Student: A phenylalanine sits near the end of a helix in our target, a DUF615 domain-containing protein from Gammaproteobacteria.

The target sequence is MNELKPSKSAKKRKYIALQKLGEKIIDLKQSDIDRLPLEENLRDAILEAKQIKSHNALRRQKQYIGKLMRFIDAELIDNELNKLSN

The starting design, a 93-residue minibinder, is SEIDEAARLLEQLERTVEAGEKMRPEDFEITPEAWAGFQRLRLLLKDLRARLAGTPEGPRVERINQGFKVAERAFFDLDIGRDDALAAEADAQ

Computed backbone of the complex, before any changes:
């Protein structure tokens, strides 16, 4: 069996997982966020999200964070999260 | 120079955003060339800021970086707008 190319379903699941991971990071306490290896723009976007009170503004900020999550090493971040929680 | 390259890449990104803002949301699409230019600009500015802070060229690099922050947000807002428009169209069908 030749190695299968990524399906549309697999790519969609990856992006949904990245979106959910970004939202999970927003909900962490600040001390845990500070220990994550986040780049400056993503770190700033997450910190801004924690200050947003408007539901519509927060939704848009979460979408923006989701786009930025495409630049990260998701496996590295997941591993770091497991170290902090488990 | 690398600073001149960053300025040119920023201008290209700004033109992409300006063109996208005139499109219907569902018509905007990030081309491979636009994506490559965006990623090049992002990484180049990260490097230039680290190397040129405190030098006579630092203020120019920071001005380009400020333009990049604005353009980056607008660039992704267009991409989100496209995603939202396509999702709304799919739900209606």

How does the binder meet that ring?

Tutor: That is target F71, and binder W35, F38, R42 and F76 gather around it. Binder helix 2 offers basic side chains to target E39 and E40. Helix 3 lies against target Y64 and offers acidic ones to target R59, R60, K67 and R70. All structures and binding effects here are computed, not measured.

Student: What happens with the binder mutations F38Y+F76H?

Tutor: The pair is predicted to be beneficial and is carried forward. On helix 2, Y38 rests against target F71 as the phenylalanine does. On helix 3, the smaller H76 keeps contact with target Y64, K67 and F71 but loses target L68. Both positions stay aromatic while becoming more polar, though the contacts don't explain the gain.

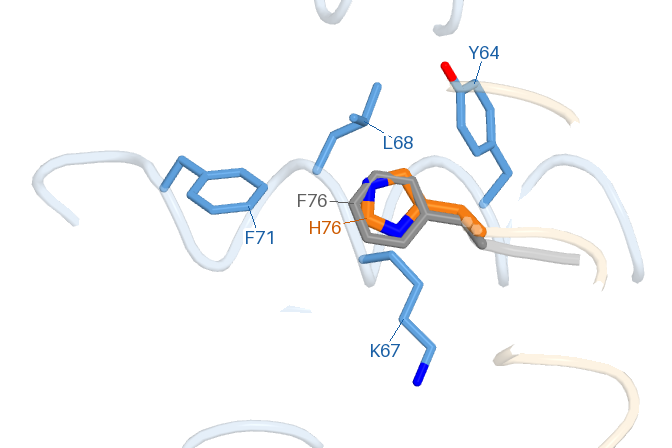
F76H beside target Y64, K67, L68 and F71, with the old side chain gray, the new one orange and target residues blue. Here and below, any dashes link polar atoms that lie close in one sampled model; only those that persist from model to model count as bonds in the text.

Student: Building on that, what about H76R+D83N?

Tutor: The predicted effect is strongly negative. These helix 3 mutations replace the ring lying among target Y64, K67 and F71, and neutralize an acid paired with target K67. The variant has no reliable bound arrangement, so I can only infer that added positive charge suits this basic patch poorly.

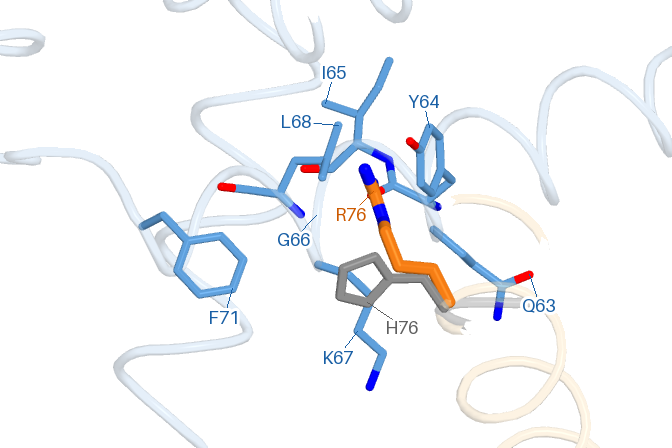
H76R laid onto the earlier design's pose, with target residues including Y64, K67, L68 and F71.

Student: And G81D on its own?

Tutor: By the model, this variant is more likely to bind, and it becomes the best design so far. Glycine on helix 3 hardly reaches target R60, whereas aspartate forms a salt bridge with it. Binder D77 also gains a bridge to that arginine, while R73 loses one to target E48 and H76 loses contact with target F71. The gain belongs to this mutation, plausibly through better charge pairing around the arginine.

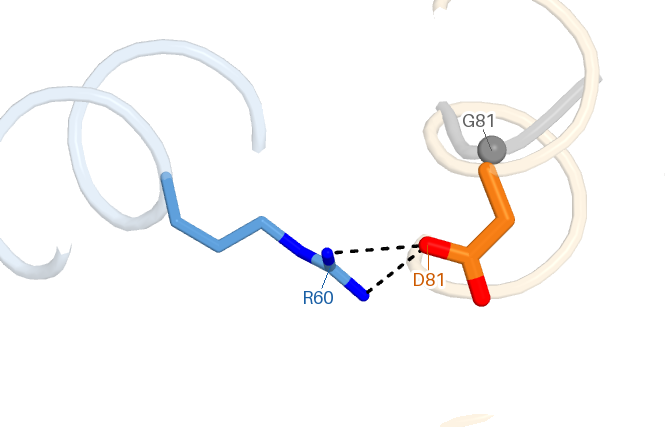
G81D beside target R60.

Student: How does W35A+D77Q fare?

Tutor: Its predicted effect is positive, so both mutations stay. A35 on helix 2 still touches target F71, and Q77 on helix 3 trades the salt bridge with target R60 for a hydrogen bond. Binder Q39 and R42 gain hydrogen bonds to the backbone of target F71, and E72 settles against target N41, although I80 leaves target R60. Removing the bulky tryptophan may let helix 2 approach more closely, but either mutation could be responsible.

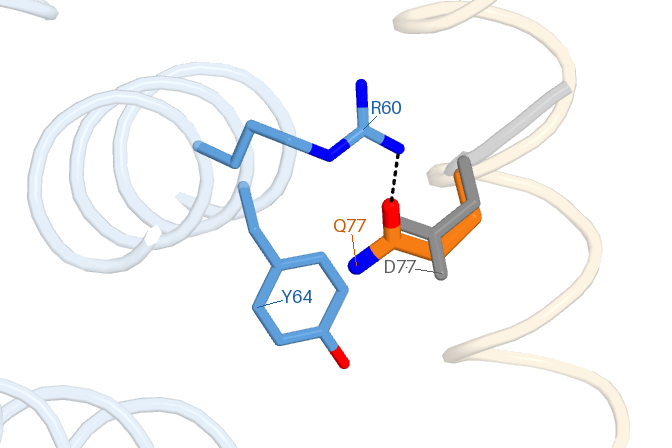
D77Q with target R60 and Y64.

Student: What does E72D+D79L do?

Tutor: It is predicted to be highly deleterious and is dropped. On helix 3, E72 hydrogen-bonds to target N41 and touches target L68, while D79 pairs with target K67. Aspartate has less reach than glutamate, and leucine cannot form a salt bridge. Either could matter, but the new complex is too uncertain to interpret.

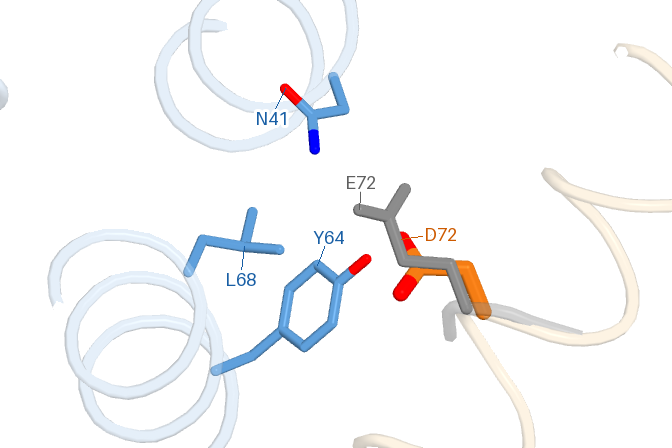
E72D superimposed on the earlier design's pose, near target N41, Y64 and L68.

Student: Where does K46R+D84Y lead?

Tutor: To a design that is less likely to bind, by the model. R46 on helix 2 preserves the lysine's salt bridge with target E39. Y84 on helix 3 keeps a hydrogen bond to target Q63 and leans against it, but gives up the aspartate's bridges to target R59 and R60. That loss seems the likelier cause, despite a new bridge from binder D79 to target R70.

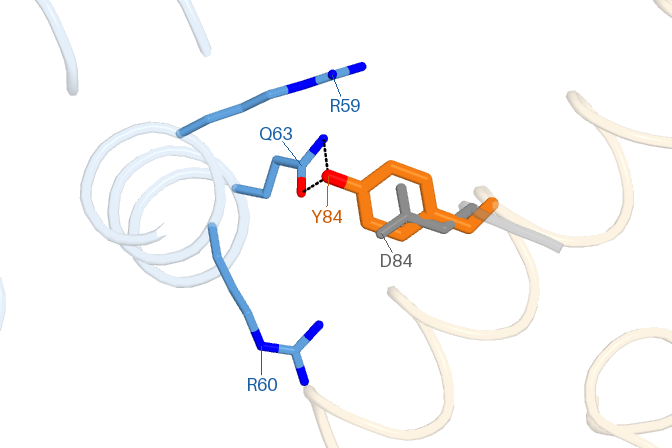
D84Y with target R59, R60 and Q63.

Student: What is the prediction for K69H+I80F?

Tutor: A large negative effect, with no trustworthy placement of the binder. In the best design so far, K69 pairs with target E40, and I80 nestles among target Q63, Y64 and K67, both from helix 3. A mostly uncharged histidine would probably weaken the pairing, and phenylalanine may be too big for the isoleucine's niche.

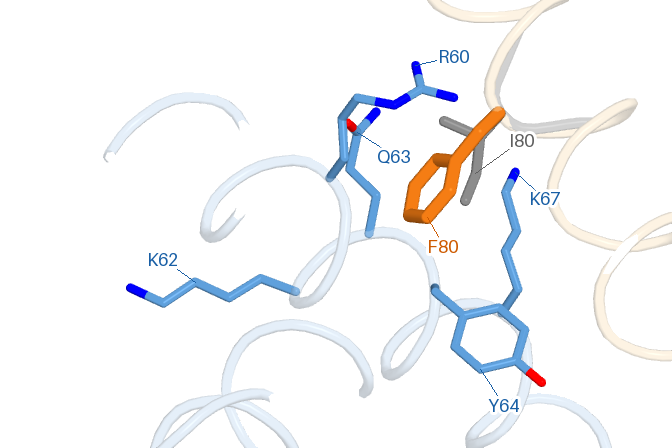
I80F laid onto the earlier design's pose, with target R60, K62, Q63, Y64 and K67.

Student: Suppose the step is Q39R+D84K.

Tutor: Then binding is much less likely, by the model. R39 on helix 2 still touches target F71 but lacks the glutamine's hydrogen bond to its backbone. K84 loses the aspartate's links to target R59, R60 and Q63, and puts a positive charge near target R59. Binder D81 also loses its bridge to target R60, though D79 gains one to target R70. Repulsion plausibly adds to the cost of the missing bonds.

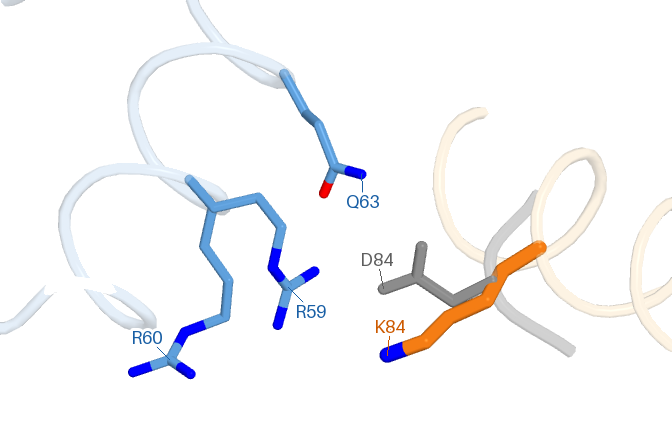
D84K beside target R59, R60 and Q63.

Student: How about E72P+Q77Y, both on helix 3?

Tutor: Together they are predicted to be strongly deleterious. P72 only grazes target N41 and Y64, without the glutamate's hydrogen bond, and proline tends to disrupt helices. Y77 leaves target R60 to hydrogen-bond with target Q61 and lie against target Y64. Binder D84 loses its bond to target Q63, and K46 fits less closely against target E39, while K69 moves against target E40. The two mutations' effects can't be separated.

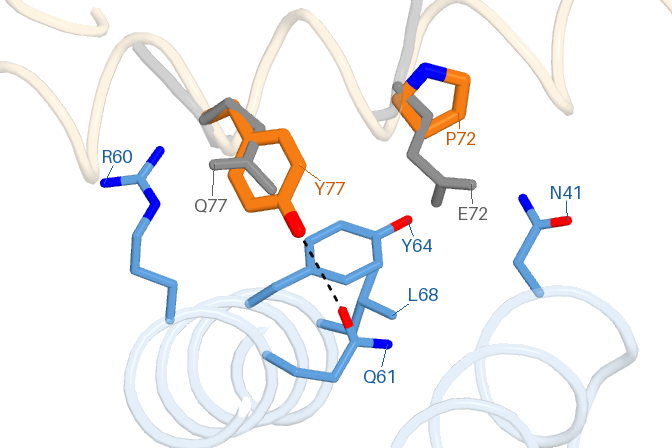
E72P+Q77Y with target N41, R60, Q61, Y64 and L68.

Student: And K46R+R73N?

Tutor: This step is predicted to be neutral, so the best design so far stands. R46 again holds target E39. On helix 3, N73 lacks the arginine's salt bridge to target E48 but still contacts target Y64, and binder I80 regains target R60. Unless opposing effects cancel, that bridge is dispensable and either basic residue serves at position 46.

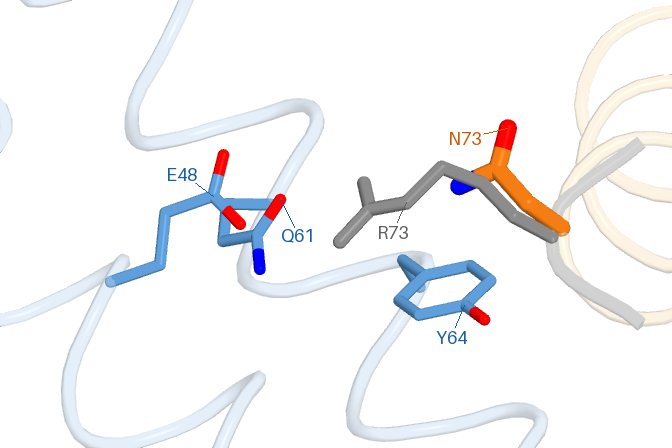
R73N near target E48, Q61 and Y64.

Student: What comes of Y38D+I80L?

Tutor: The predicted effect is sharply negative. L80 touches target Q63, Y64 and K67 just as isoleucine does, but D38 scarcely reaches target F71, which the tyrosine lies against. Binder A35 also loses that ring, and R42 loses its bonds to target E39 and the F71 backbone. New contacts from binder K69 to target E40 and D44 don't compensate. The pattern suggests that Y38 helps seat helix 2, though the leucine may share the blame.

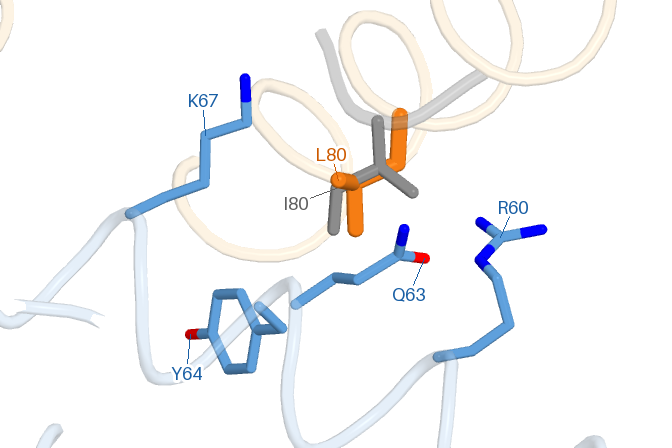
I80L among target R60, Q63, Y64 and K67.

Student: How does Y38G+D84Y compare?

Tutor: By the model, it is far less likely to bind than the best design so far, and no dependable complex emerges. Glycine removes the ring that meets target F71, and tyrosine removes the charge that pairs with target R59 and R60. The earlier step containing D84Y costs less, which hints that Y38G adds damage of its own.

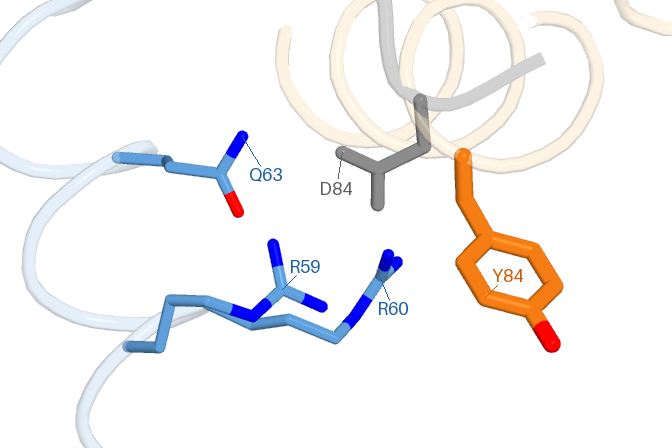
D84Y superimposed on the earlier design's pose, beside target R59, R60 and Q63.

Student: What about Q39M+R49N, on helix 2?

Tutor: That pair is predicted to be deleterious. Methionine stays against target F71, but its side chain cannot donate the glutamine's hydrogen bond to the backbone. Short, neutral N49 makes only glancing contact with target E40, where arginine forms a salt bridge. Binder A35 also slips from target F71, and D84 loses its bridge to target R59. The lost polar links may account for the decline.

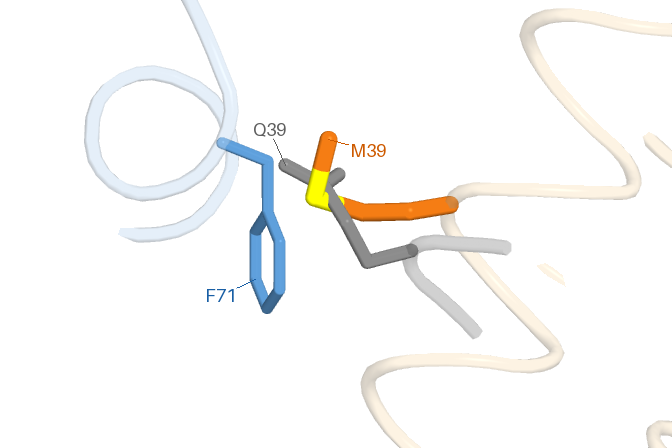
Q39M beside target F71.

Student: What happens with A35L+E72Y?

Tutor: Binding becomes much less likely, by the model. Locally, little explains it: L35 still touches target F71, and Y72 keeps the glutamate's contacts with target N41 and L68 while adding target Y64. However, binder Q39 loses its hydrogen bond to the backbone of target F71, and H76 loses contact with that ring. Perhaps the larger side chains nudge the helices out of place.

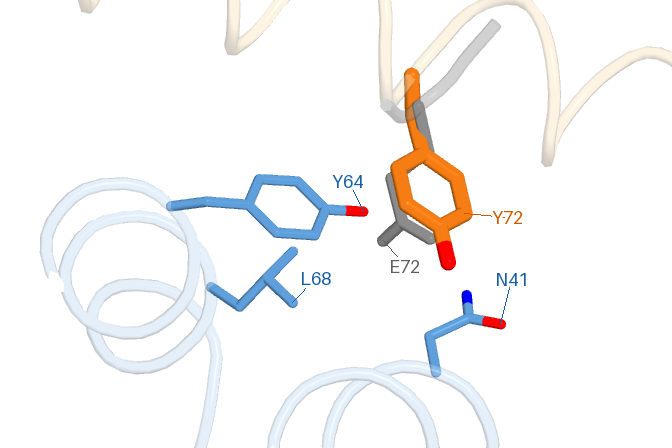
E72Y with target N41, Y64 and L68.

Student: And Y38S+D84Q?

Tutor: A strongly negative effect is predicted. S38 gives up target F71 and finds no lasting partner. Q84 hydrogen-bonds to target R60 and Q63 but cannot reproduce the aspartate's salt bridges. Binder R42 loses its bond to the backbone of target F71, and E72 sits less snugly against target N41 and L68, so both helices appear to loosen.

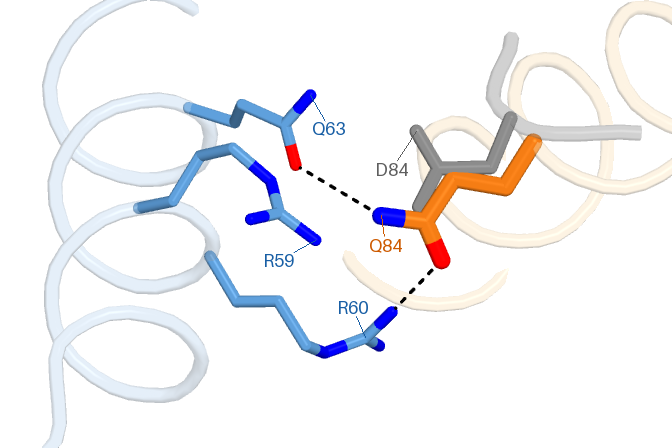
D84Q near target R59, R60 and Q63.

Student: How does R42K+I80E fare?

Tutor: It is predicted to be severely deleterious, and the binder's position is too uncertain to assign contacts. R42 on helix 2 bridges to target E39 while engaging both the ring and backbone of target F71, a combination that lysine may struggle to match. Glutamate at 80 puts a charge where isoleucine offers a nonpolar surface to target Q63, Y64 and K67. Either mutation could be responsible.

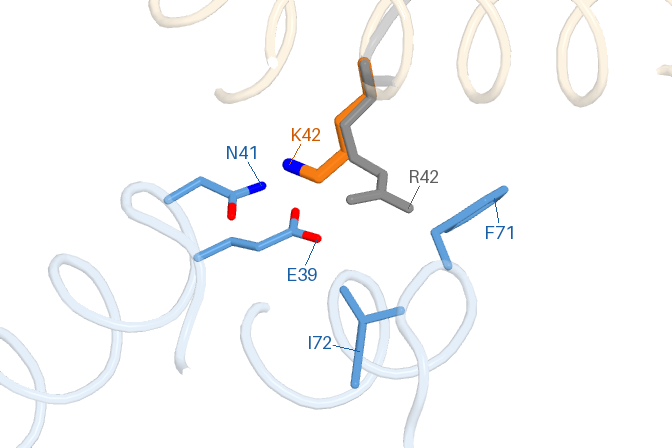
R42K laid onto the earlier design's pose, with target E39, N41, F71 and I72.

Student: Which design ranks highest overall?

Tutor: The one carrying W35A+F38Y+F76H+D77Q+G81D. By the model, it is far more likely to bind than the start, and its interface is predicted with confidence.

Its sequence is SEIDEAARLLEQLERTVEAGEKMRPEDFEITPEAAAGYQRLRLLLKDLRARLAGTPEGPRVERINQGFKVAERAFHQLDIDRDDALAAEADAQ

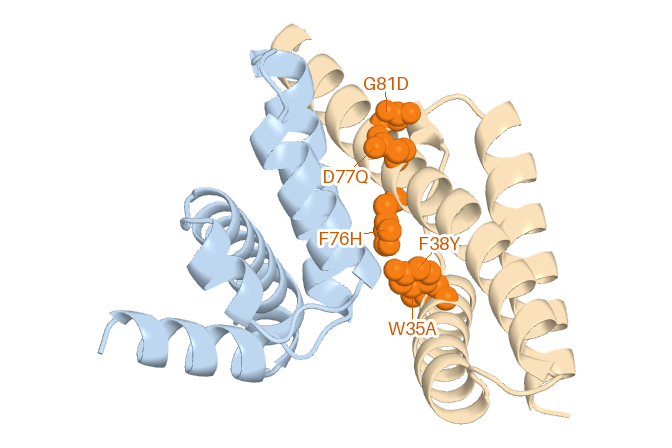
The whole final complex, with the target pale blue, the binder pale orange and side chains that differ from the start as orange spheres.

Student: So what does this target want from a binder?

Tutor: The predictions favor a close fit around target F71, flanked by matching charges. On binder helix 2, that means a small residue at 35, an aromatic at 38, and Q39 and R42 donating hydrogen bonds to the target backbone. Basic side chains at binder positions 42, 46, 49 and 69 meet target E39 and E40.

On helix 3, they favor glutamate at 72 against target N41, a compact ring such as histidine at 76, and isoleucine at 80 beside target Y64. Acids at binder 79 and 83 face target K67, while those at 81 and 84 serve the patch formed by target R59 and R60. Neutral glutamine is enough at binder 77, and position 73 seems tolerant.

The predictions disfavor removing the binder's ring at 38, neutralizing or reversing the charge at 84, and placing arginine at 76, proline at 72, or a ring or charge at 80. Added bulk at 35 and 72 together also fares poorly. Because these warnings come from paired mutations, each is an inference, best supported at positions 38 and 84, where different replacements lose the same contacts.